The target was a carrier domain-containing protein from Bacillota, possibly a single domain of it.

Target sequence: MNIKKYEVYKMMANILNVEINQISKINYDDDFANYGMTSILAIKLVVMLEEKYNFEFHDSDLLFDKFNTFNKLFALLESY

Starting minibinder sequence: NSDDDRRERRLRRLLALLELALNFYQRYGADFDPDDPDDRDLRELLDEAKPIIRMFRNGDEISDDTIDRIAEMLRALVRQ

Computed backbone of the complex, before any changes:
């Protein structure tokens, strides 16, 4: 699917409760857990992405290690 | 039959999300604050989810009441 990065930044800023300009500066290989991601927030992210883009992740992709950085997350989303 | 297929997908999806949370907890989980009621509720949910995941993997039937209870516990945590 075609992903607008700014929309994903807004979701992440909401989930992590930080300003969007701080999210856009995160190193794309840095683990979201270093910025306050939790297990419940990871579930919230998955649900928000699926609702926004009208799809479901495969069960095998529901592992935090598969989307715990922006590089992984965008690559995963683009594979759908 | 299509109703059984939908229930199976709903159950499989619910358990995949709970496995995501459980795997996150196992990897990062020492950060839970036992005095925070939200962290306590998450631990209770994960403790209840483990035997249900095991039952599902074994092919055991899981009651609609159990599915509804676990789904409601997760919904309550995600809405915070």
């Amino acid at each position: 699917m075609n992903i607008k990065k700014y929309e994903v930044y807004k979701m992440m800023a909401n989930i992590l409760n930080v300003e969007i300009n701080q999210i856009s500066k995160i190193n794309y290989d840095d683990d979201f857990a270093n910025y306050g991601m939790t297990s419940i927030l990871a579930i919230k992210l998955v649900v928000m992405l699926e609702e926004k883009y009208n799809f479901e992740f495969h069960d095998s992709d529901l592992l935090f290690d598969k989307f715990n950085t922006f590089n992984k997350l965008f690559a995963l989303l683009e594979s759908y | 039959n299509s109703d059984d297929d939908r229930r199976e997908r709903r159950l499989r999806r619910l358990l995949a999300l709970l496995e995501l949370a459980l795997n996150f907890y196992q990897r990062y989980g020492a950060d839970f604050d036992p005095d925070d009621p939200d962290d306590r509720d998450l631990r209770e949910l994960l403790d209840e989810a483990k035997p249900i995941i095991r039952m599902f993997r074994n092919g055991d039937e899981i009651s609609d009441d159990t599915i509804d209870r676990i789904a409601e516990m997760l919904r309550a945590l995600v809405r915070q």

All structures and binding effects described here were computed rather than measured.

## Step 1: A16V/F24Y

With the starting design as the template, A16V/F24Y in helix 1 gave a far poorer predicted binder. Binder A16 had rested against target D59, and F24 against target M37, T38, S39 and F64. The variant could not be placed reliably on the target. Both mutations added bulk, so crowding was plausible, but neither could be singled out.

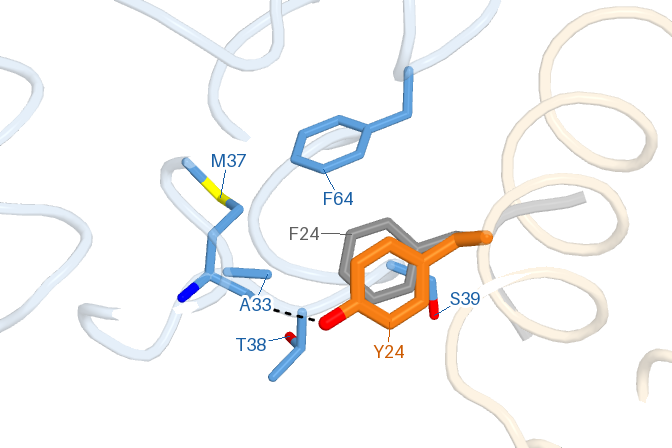
F24Y near target M37, T38, S39 and F64, with the old side chain in gray, the new one in orange and target residues in blue. Only one of the repeated predictions is pictured each time, with dashes for its possible hydrogen bonds; a bond that most other predictions lack is treated as absent in the text.

## Step 2: L20F/Y28K

L20F/Y28K, also in helix 1, ranked far worse. Binder L20 had occupied a hydrophobic patch formed by target I43, L62, L63, F64 and F67. Binder Y28 had hydrogen-bonded to target D31 and lain against A33 and F64. No dependable pose emerged to show whether the added ring at 20 or the lost ring at 28 was responsible.

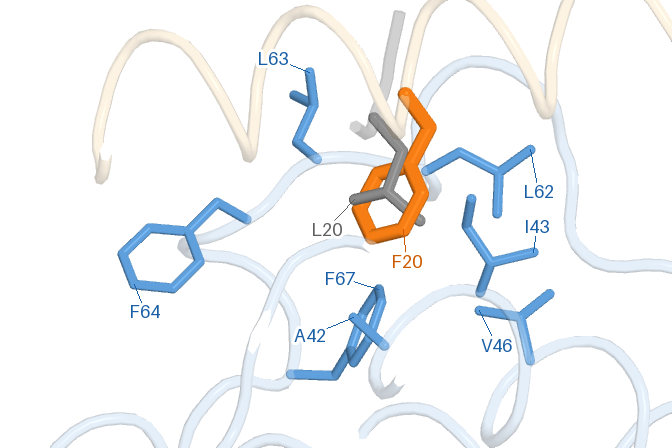
L20F among target I43, L62, L63, F64 and F67.

## Step 3: L17A/R43I/V78M

One mutation in each helix, L17A/R43I/V78M, produced a poorer predicted binder. Binder A17 still touched target I43, and binder position 43 had no stable contact before or after. M78 kept the backbone hydrogen bond to target K44 and also reached target I43, while binder R9 gained a salt bridge to target E56. These contacts did not explain the decline.

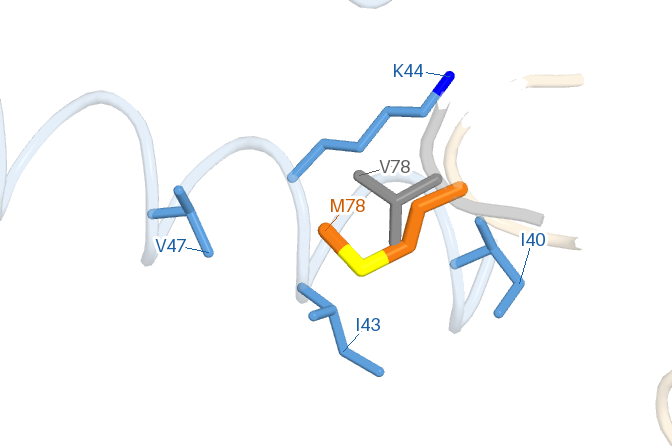
V78M beside target I40, I43, K44 and V47.

## Step 4: F24P/Y28M

The helix 1 pair F24P/Y28M ranked far worse, leaving the starting design as the template. It removed the aromatic rings that had lain against target F64, along with the hydroxyl suited to bonding with target D31. Proline may also have distorted the helix, though the modelled complex was too uncertain to tell.

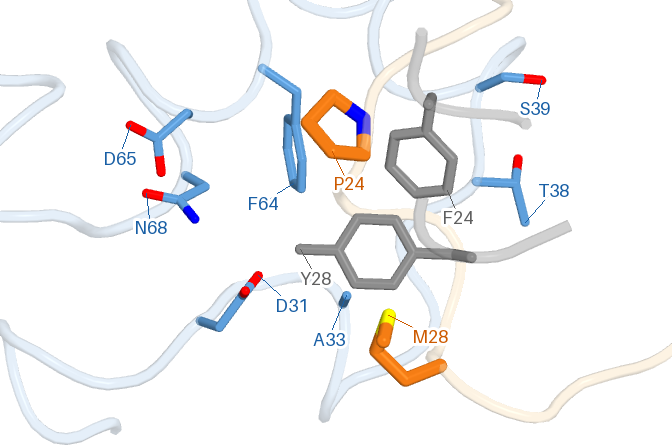
F24P/Y28M laid onto the template's pose, near target D31, A33, T38, S39 and F64.

## Step 5: A21I/V78L

A21I/V78L, in helices 1 and 3, was a better predicted binder and became the template. Binder A21 had only grazed target S39 and I43, whereas I21 packed against both. L78 shifted its packing from target K44 to I43 while keeping the backbone hydrogen bond to K44. Fuller burial of the nonpolar target I43 was a plausible benefit of the pair.

Elsewhere, binder Y28 gained a hydrogen bond to target N68, R13 reached target L62, and L20 exchanged target L63 and F64 for S39.

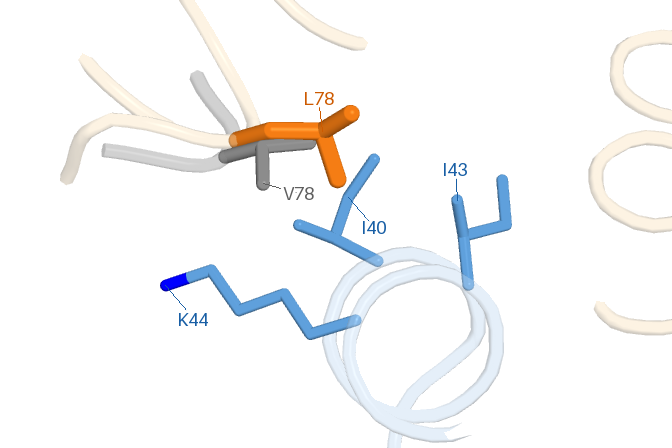
V78L beside target I40, I43 and K44.

## Step 6: L20F/I52L

L20F/I52L ranked better, and both mutations were carried forward. Binder F20 kept the leucine's contacts with target S39, I43, L62 and F67 and added A42, L63 and F64. Nearby, binder N23 met target L63 and Y25 hydrogen-bonded to target S39, although F24 lost target M37.

The larger ring probably filled the hydrophobic patch more completely. Position 52, in helix 2, made no lasting target contact, but an indirect contribution could not be excluded. The result also cast suspicion on Y28K in step 2, though the template had since changed.

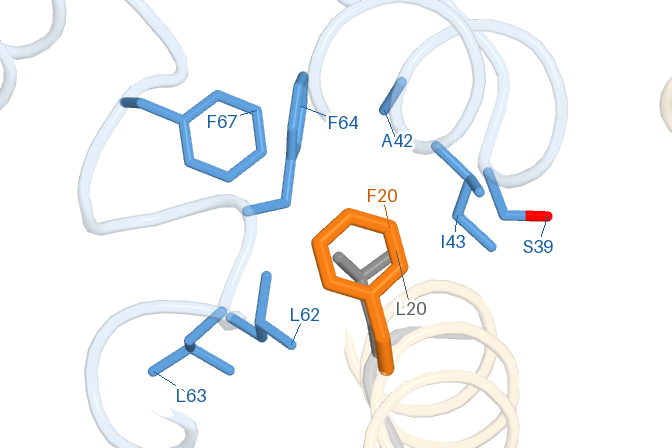
L20F among target S39, A42, I43, L62, L63, F64 and F67.

## Step 7: R13S/L17F

Introducing R13S/L17F into helix 1 made a far poorer predicted binder. Binder R13 had formed a salt bridge with target E50 and leaned on L62, while L17 had touched target I43. Serine could not replace the charge, and phenylalanine may have been too bulky. Without a trustworthy pose, both explanations remained tentative.

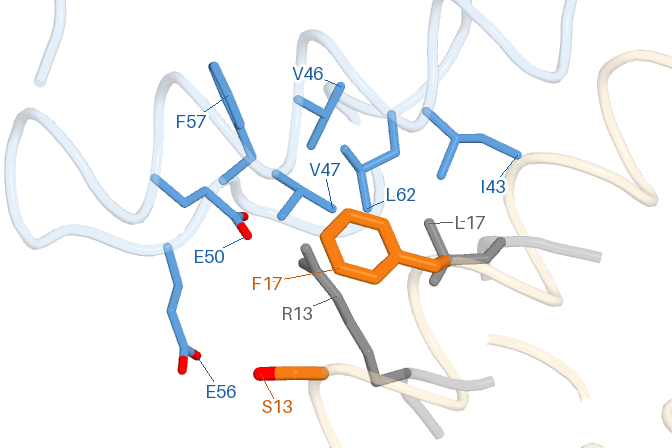
R13S/L17F near target I43, V46, E50, E56 and L62.

## Step 8: R9H/Y25N/D38F

R9H/Y25N/D38F ranked better and became the template. In helix 1, binder H9 hydrogen-bonded to target E56, where R9 had lacked a steady partner. In helix 2, F38 settled against target I40, a nonpolar side chain that the aspartate had not engaged. N25 gave up the tyrosine's hydrogen bond and packing with target S39, now only brushing it. The new contacts presumably outweighed that loss, but the contributions could not be separated.

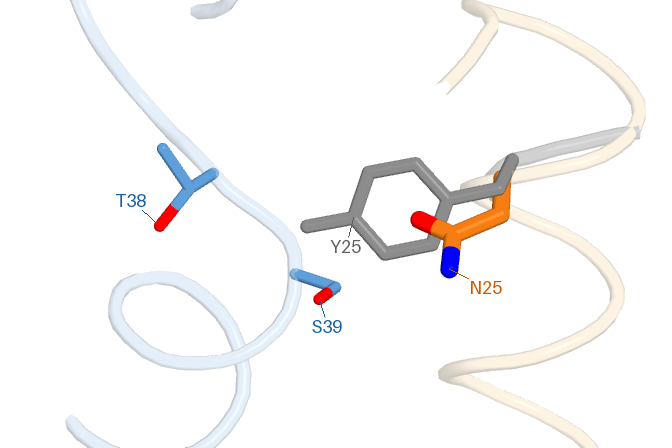
Y25N beside target T38 and S39.

## Step 9: N23R/F56Y

With N23R/F56Y, the design ranked about the same, and the template was kept. In helix 1, binder R23 lay against target L63 as the asparagine had, while position 56 in helix 2 remained out of steady contact. A new salt bridge between binder R27 and target D31 brought no evident net benefit.

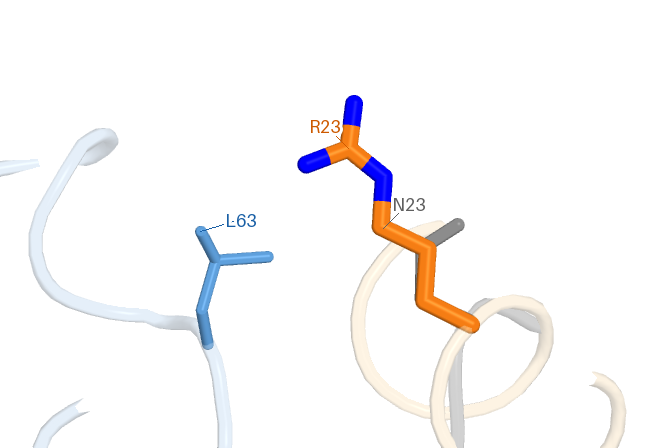
N23R beside target L63.

## Step 10: D47A/P51E

D47A/P51E, in helix 2, gave a comparable predicted binder and was not retained. Neither position engaged the target consistently before or after, which probably explained why moving a negative charge and removing a proline mattered so little.

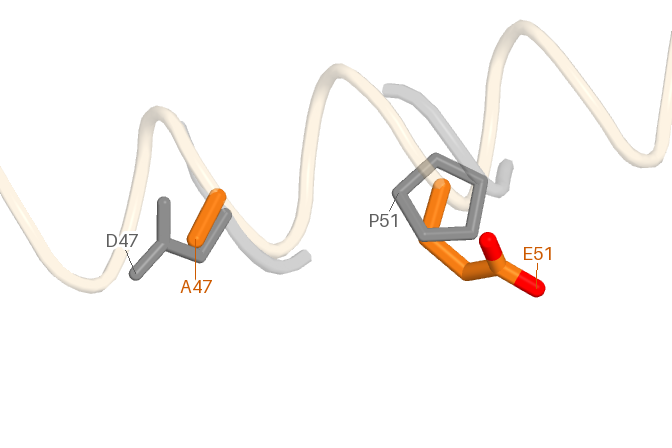
D47A/P51E, with no target residue close enough to be drawn.

## Step 11: S2P/D64V

S2P/D64V left the ranking essentially unchanged and was also set aside. Binder position 2, at the start of helix 1, and position 64, in helix 3, had no stable target contacts with either their old or their new side chains.

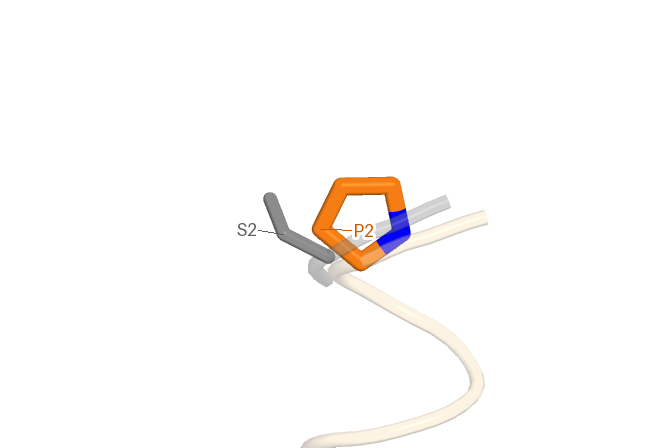
S2P, with no target residue near enough to show.

## Step 12: S2P/Y28K

S2P/Y28K ranked far worse. In the template, binder Y28 hydrogen-bonded to target D31 and N68 and packed against D31, A33 and F64. K28 merely skimmed target A33 and formed no salt bridge with D31, despite its opposite charge. New hydrogen bonds from binder R13 to the target F57 backbone and from N25 to target S39 did not compensate. Because S2P had been tolerated in step 11, losing the tyrosine was the likely cause.

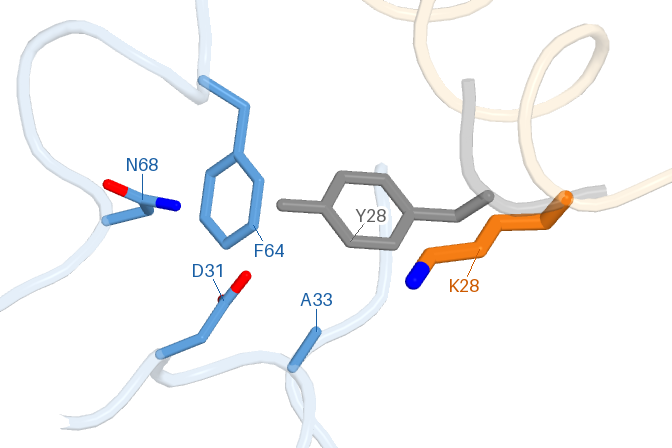
Y28K near target D31, A33, F64 and N68.

## Step 13: F20Y/F38M

A far poorer predicted binder resulted from F20Y/F38M. Binder Y20 kept the phenylalanine's contacts except target S39, and M38 lost hold of target I40. Binder N25 gained a hydrogen bond to target S39, and R27 reached target F64. Placing a hydroxyl among nonpolar residues may have been costly, as may the reduced cover over target I40.

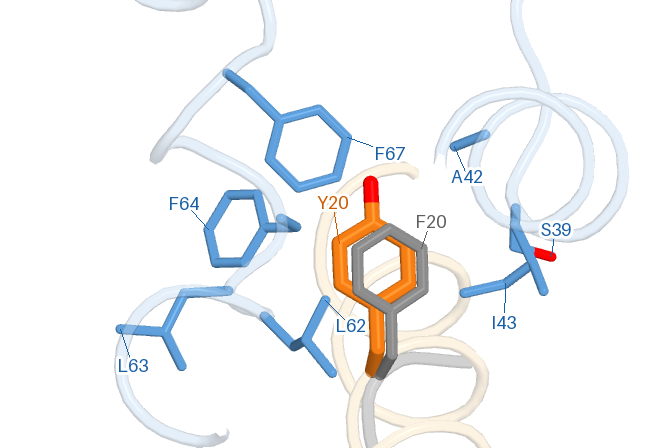
F20Y among target A42, I43, L62, L63, F64 and F67.

## Step 14: N23R/R27D/Y28K

N23R/R27D/Y28K, all in helix 1, ranked far worse. Binder R23 still touched target L63, but R27D reversed a charge and removed the salt bridge to target D65. K28 again lost the tyrosine's hydrogen bonds and packing. Since N23R had been tolerated in step 9, the other mutations were the likelier causes, although Y28K alone might have sufficed.

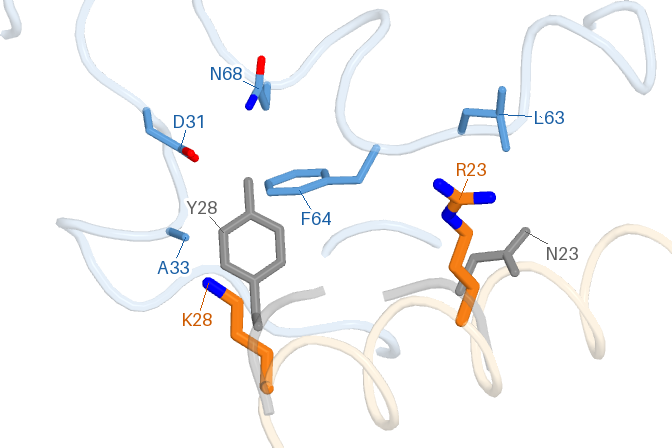
N23R and Y28K near target D31, A33, L63, F64 and N68.

## Step 15: R13P/R27Q

The R13P/R27Q variant was a much poorer predicted binder. The salt bridges from binder R13 to target E50 and E56, and from R27 to target D65, disappeared. Binder H9 also lost target E56, and R12 lost target D59. Those neighbouring losses suggested that proline had disturbed helix 1, compounding the removal of positive charge from an acidic part of the interface.

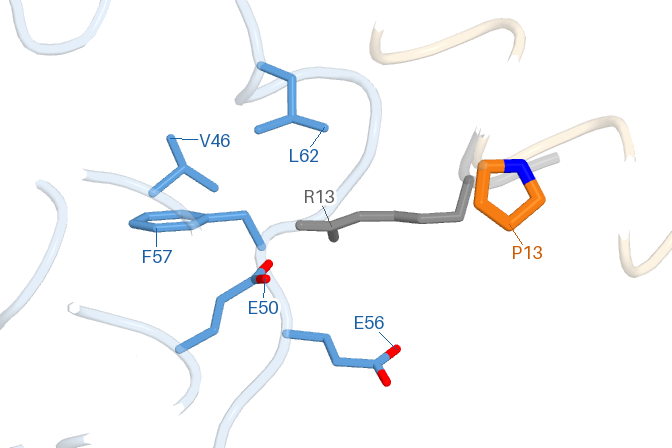
R13P near target V46, E50, E56, F57 and L62.

## Step 16: F24V/Y28L

F24V/Y28L ranked far worse. Both helix 1 positions stayed in contact, V24 with target S39, A42 and F64, and L28 with target A33, M37, T38 and F64. However, leucine could not make the hydrogen bonds to target D31 and N68, and binder L78 lost its backbone bond to target K44. Despite gains elsewhere, including a hydrogen bond from binder N23 to the target F64 backbone, aliphatic side chains seemed a poor substitute for this aromatic pair.

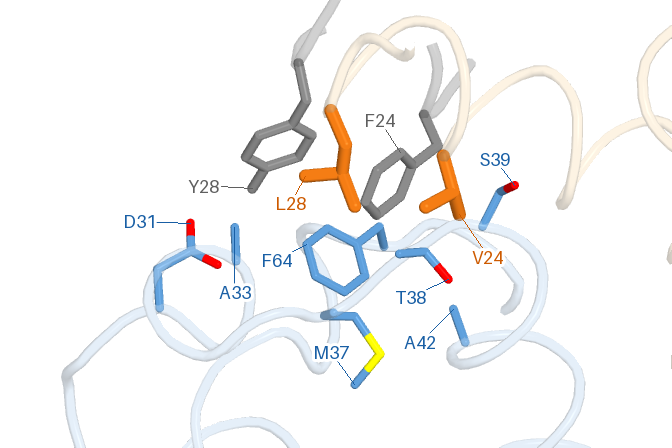
F24V/Y28L near target D31, A33, M37, T38, S39, A42 and F64.

## The final design and what the predictions favored

The best design was the template from step 8. It carried R9H/L20F/A21I/Y25N/D38F/I52L/V78L and ranked far better than the start, with a confidently predicted interface.

Final sequence: NSDDDRREHRLRRLLALLEFILNFNQRYGADFDPDDPFDRDLRELLDEAKPLIRMFRNGDEISDDTIDRIAEMLRALLRQ

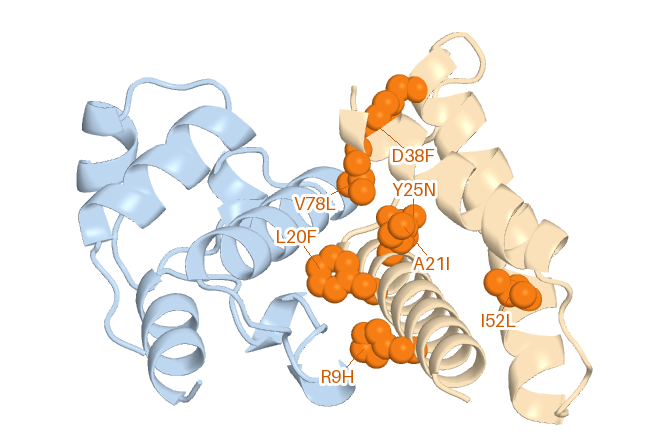
The final complex, with the target in pale blue, the binder in pale orange and side chains that differ from the start as orange spheres.

The predictions favored a well-filled hydrophobic centre. Binder F20 spanned the patch around target I43, L62, L63, F64 and F67, while the aliphatic L17, I21 and L78 gathered around target I43. Binder F38, L42 and L77 covered target I40. Further along helix 1, aromatic residues were preferred at 24 and 28, with the clearest evidence for Y28, which combined ring packing with hydrogen bonds to target D31 and N68.

Around that centre, the favored design matched the target's acidic residues with positive charges or hydrogen-bonding groups: binder H9 with target E56, R12 with D59, R13 with E50 and E56, and R27 with D65.

The predictions argued against replacing binder F24 or Y28, placing proline in the contacting stretch of helix 1, removing the salt-bridging R13 or R27, or combining a hydroxyl at 20 with loss of the ring at 38. Steps confined to positions without target contacts changed little. Because mutations were always made in combination, each single-position preference remained an inference.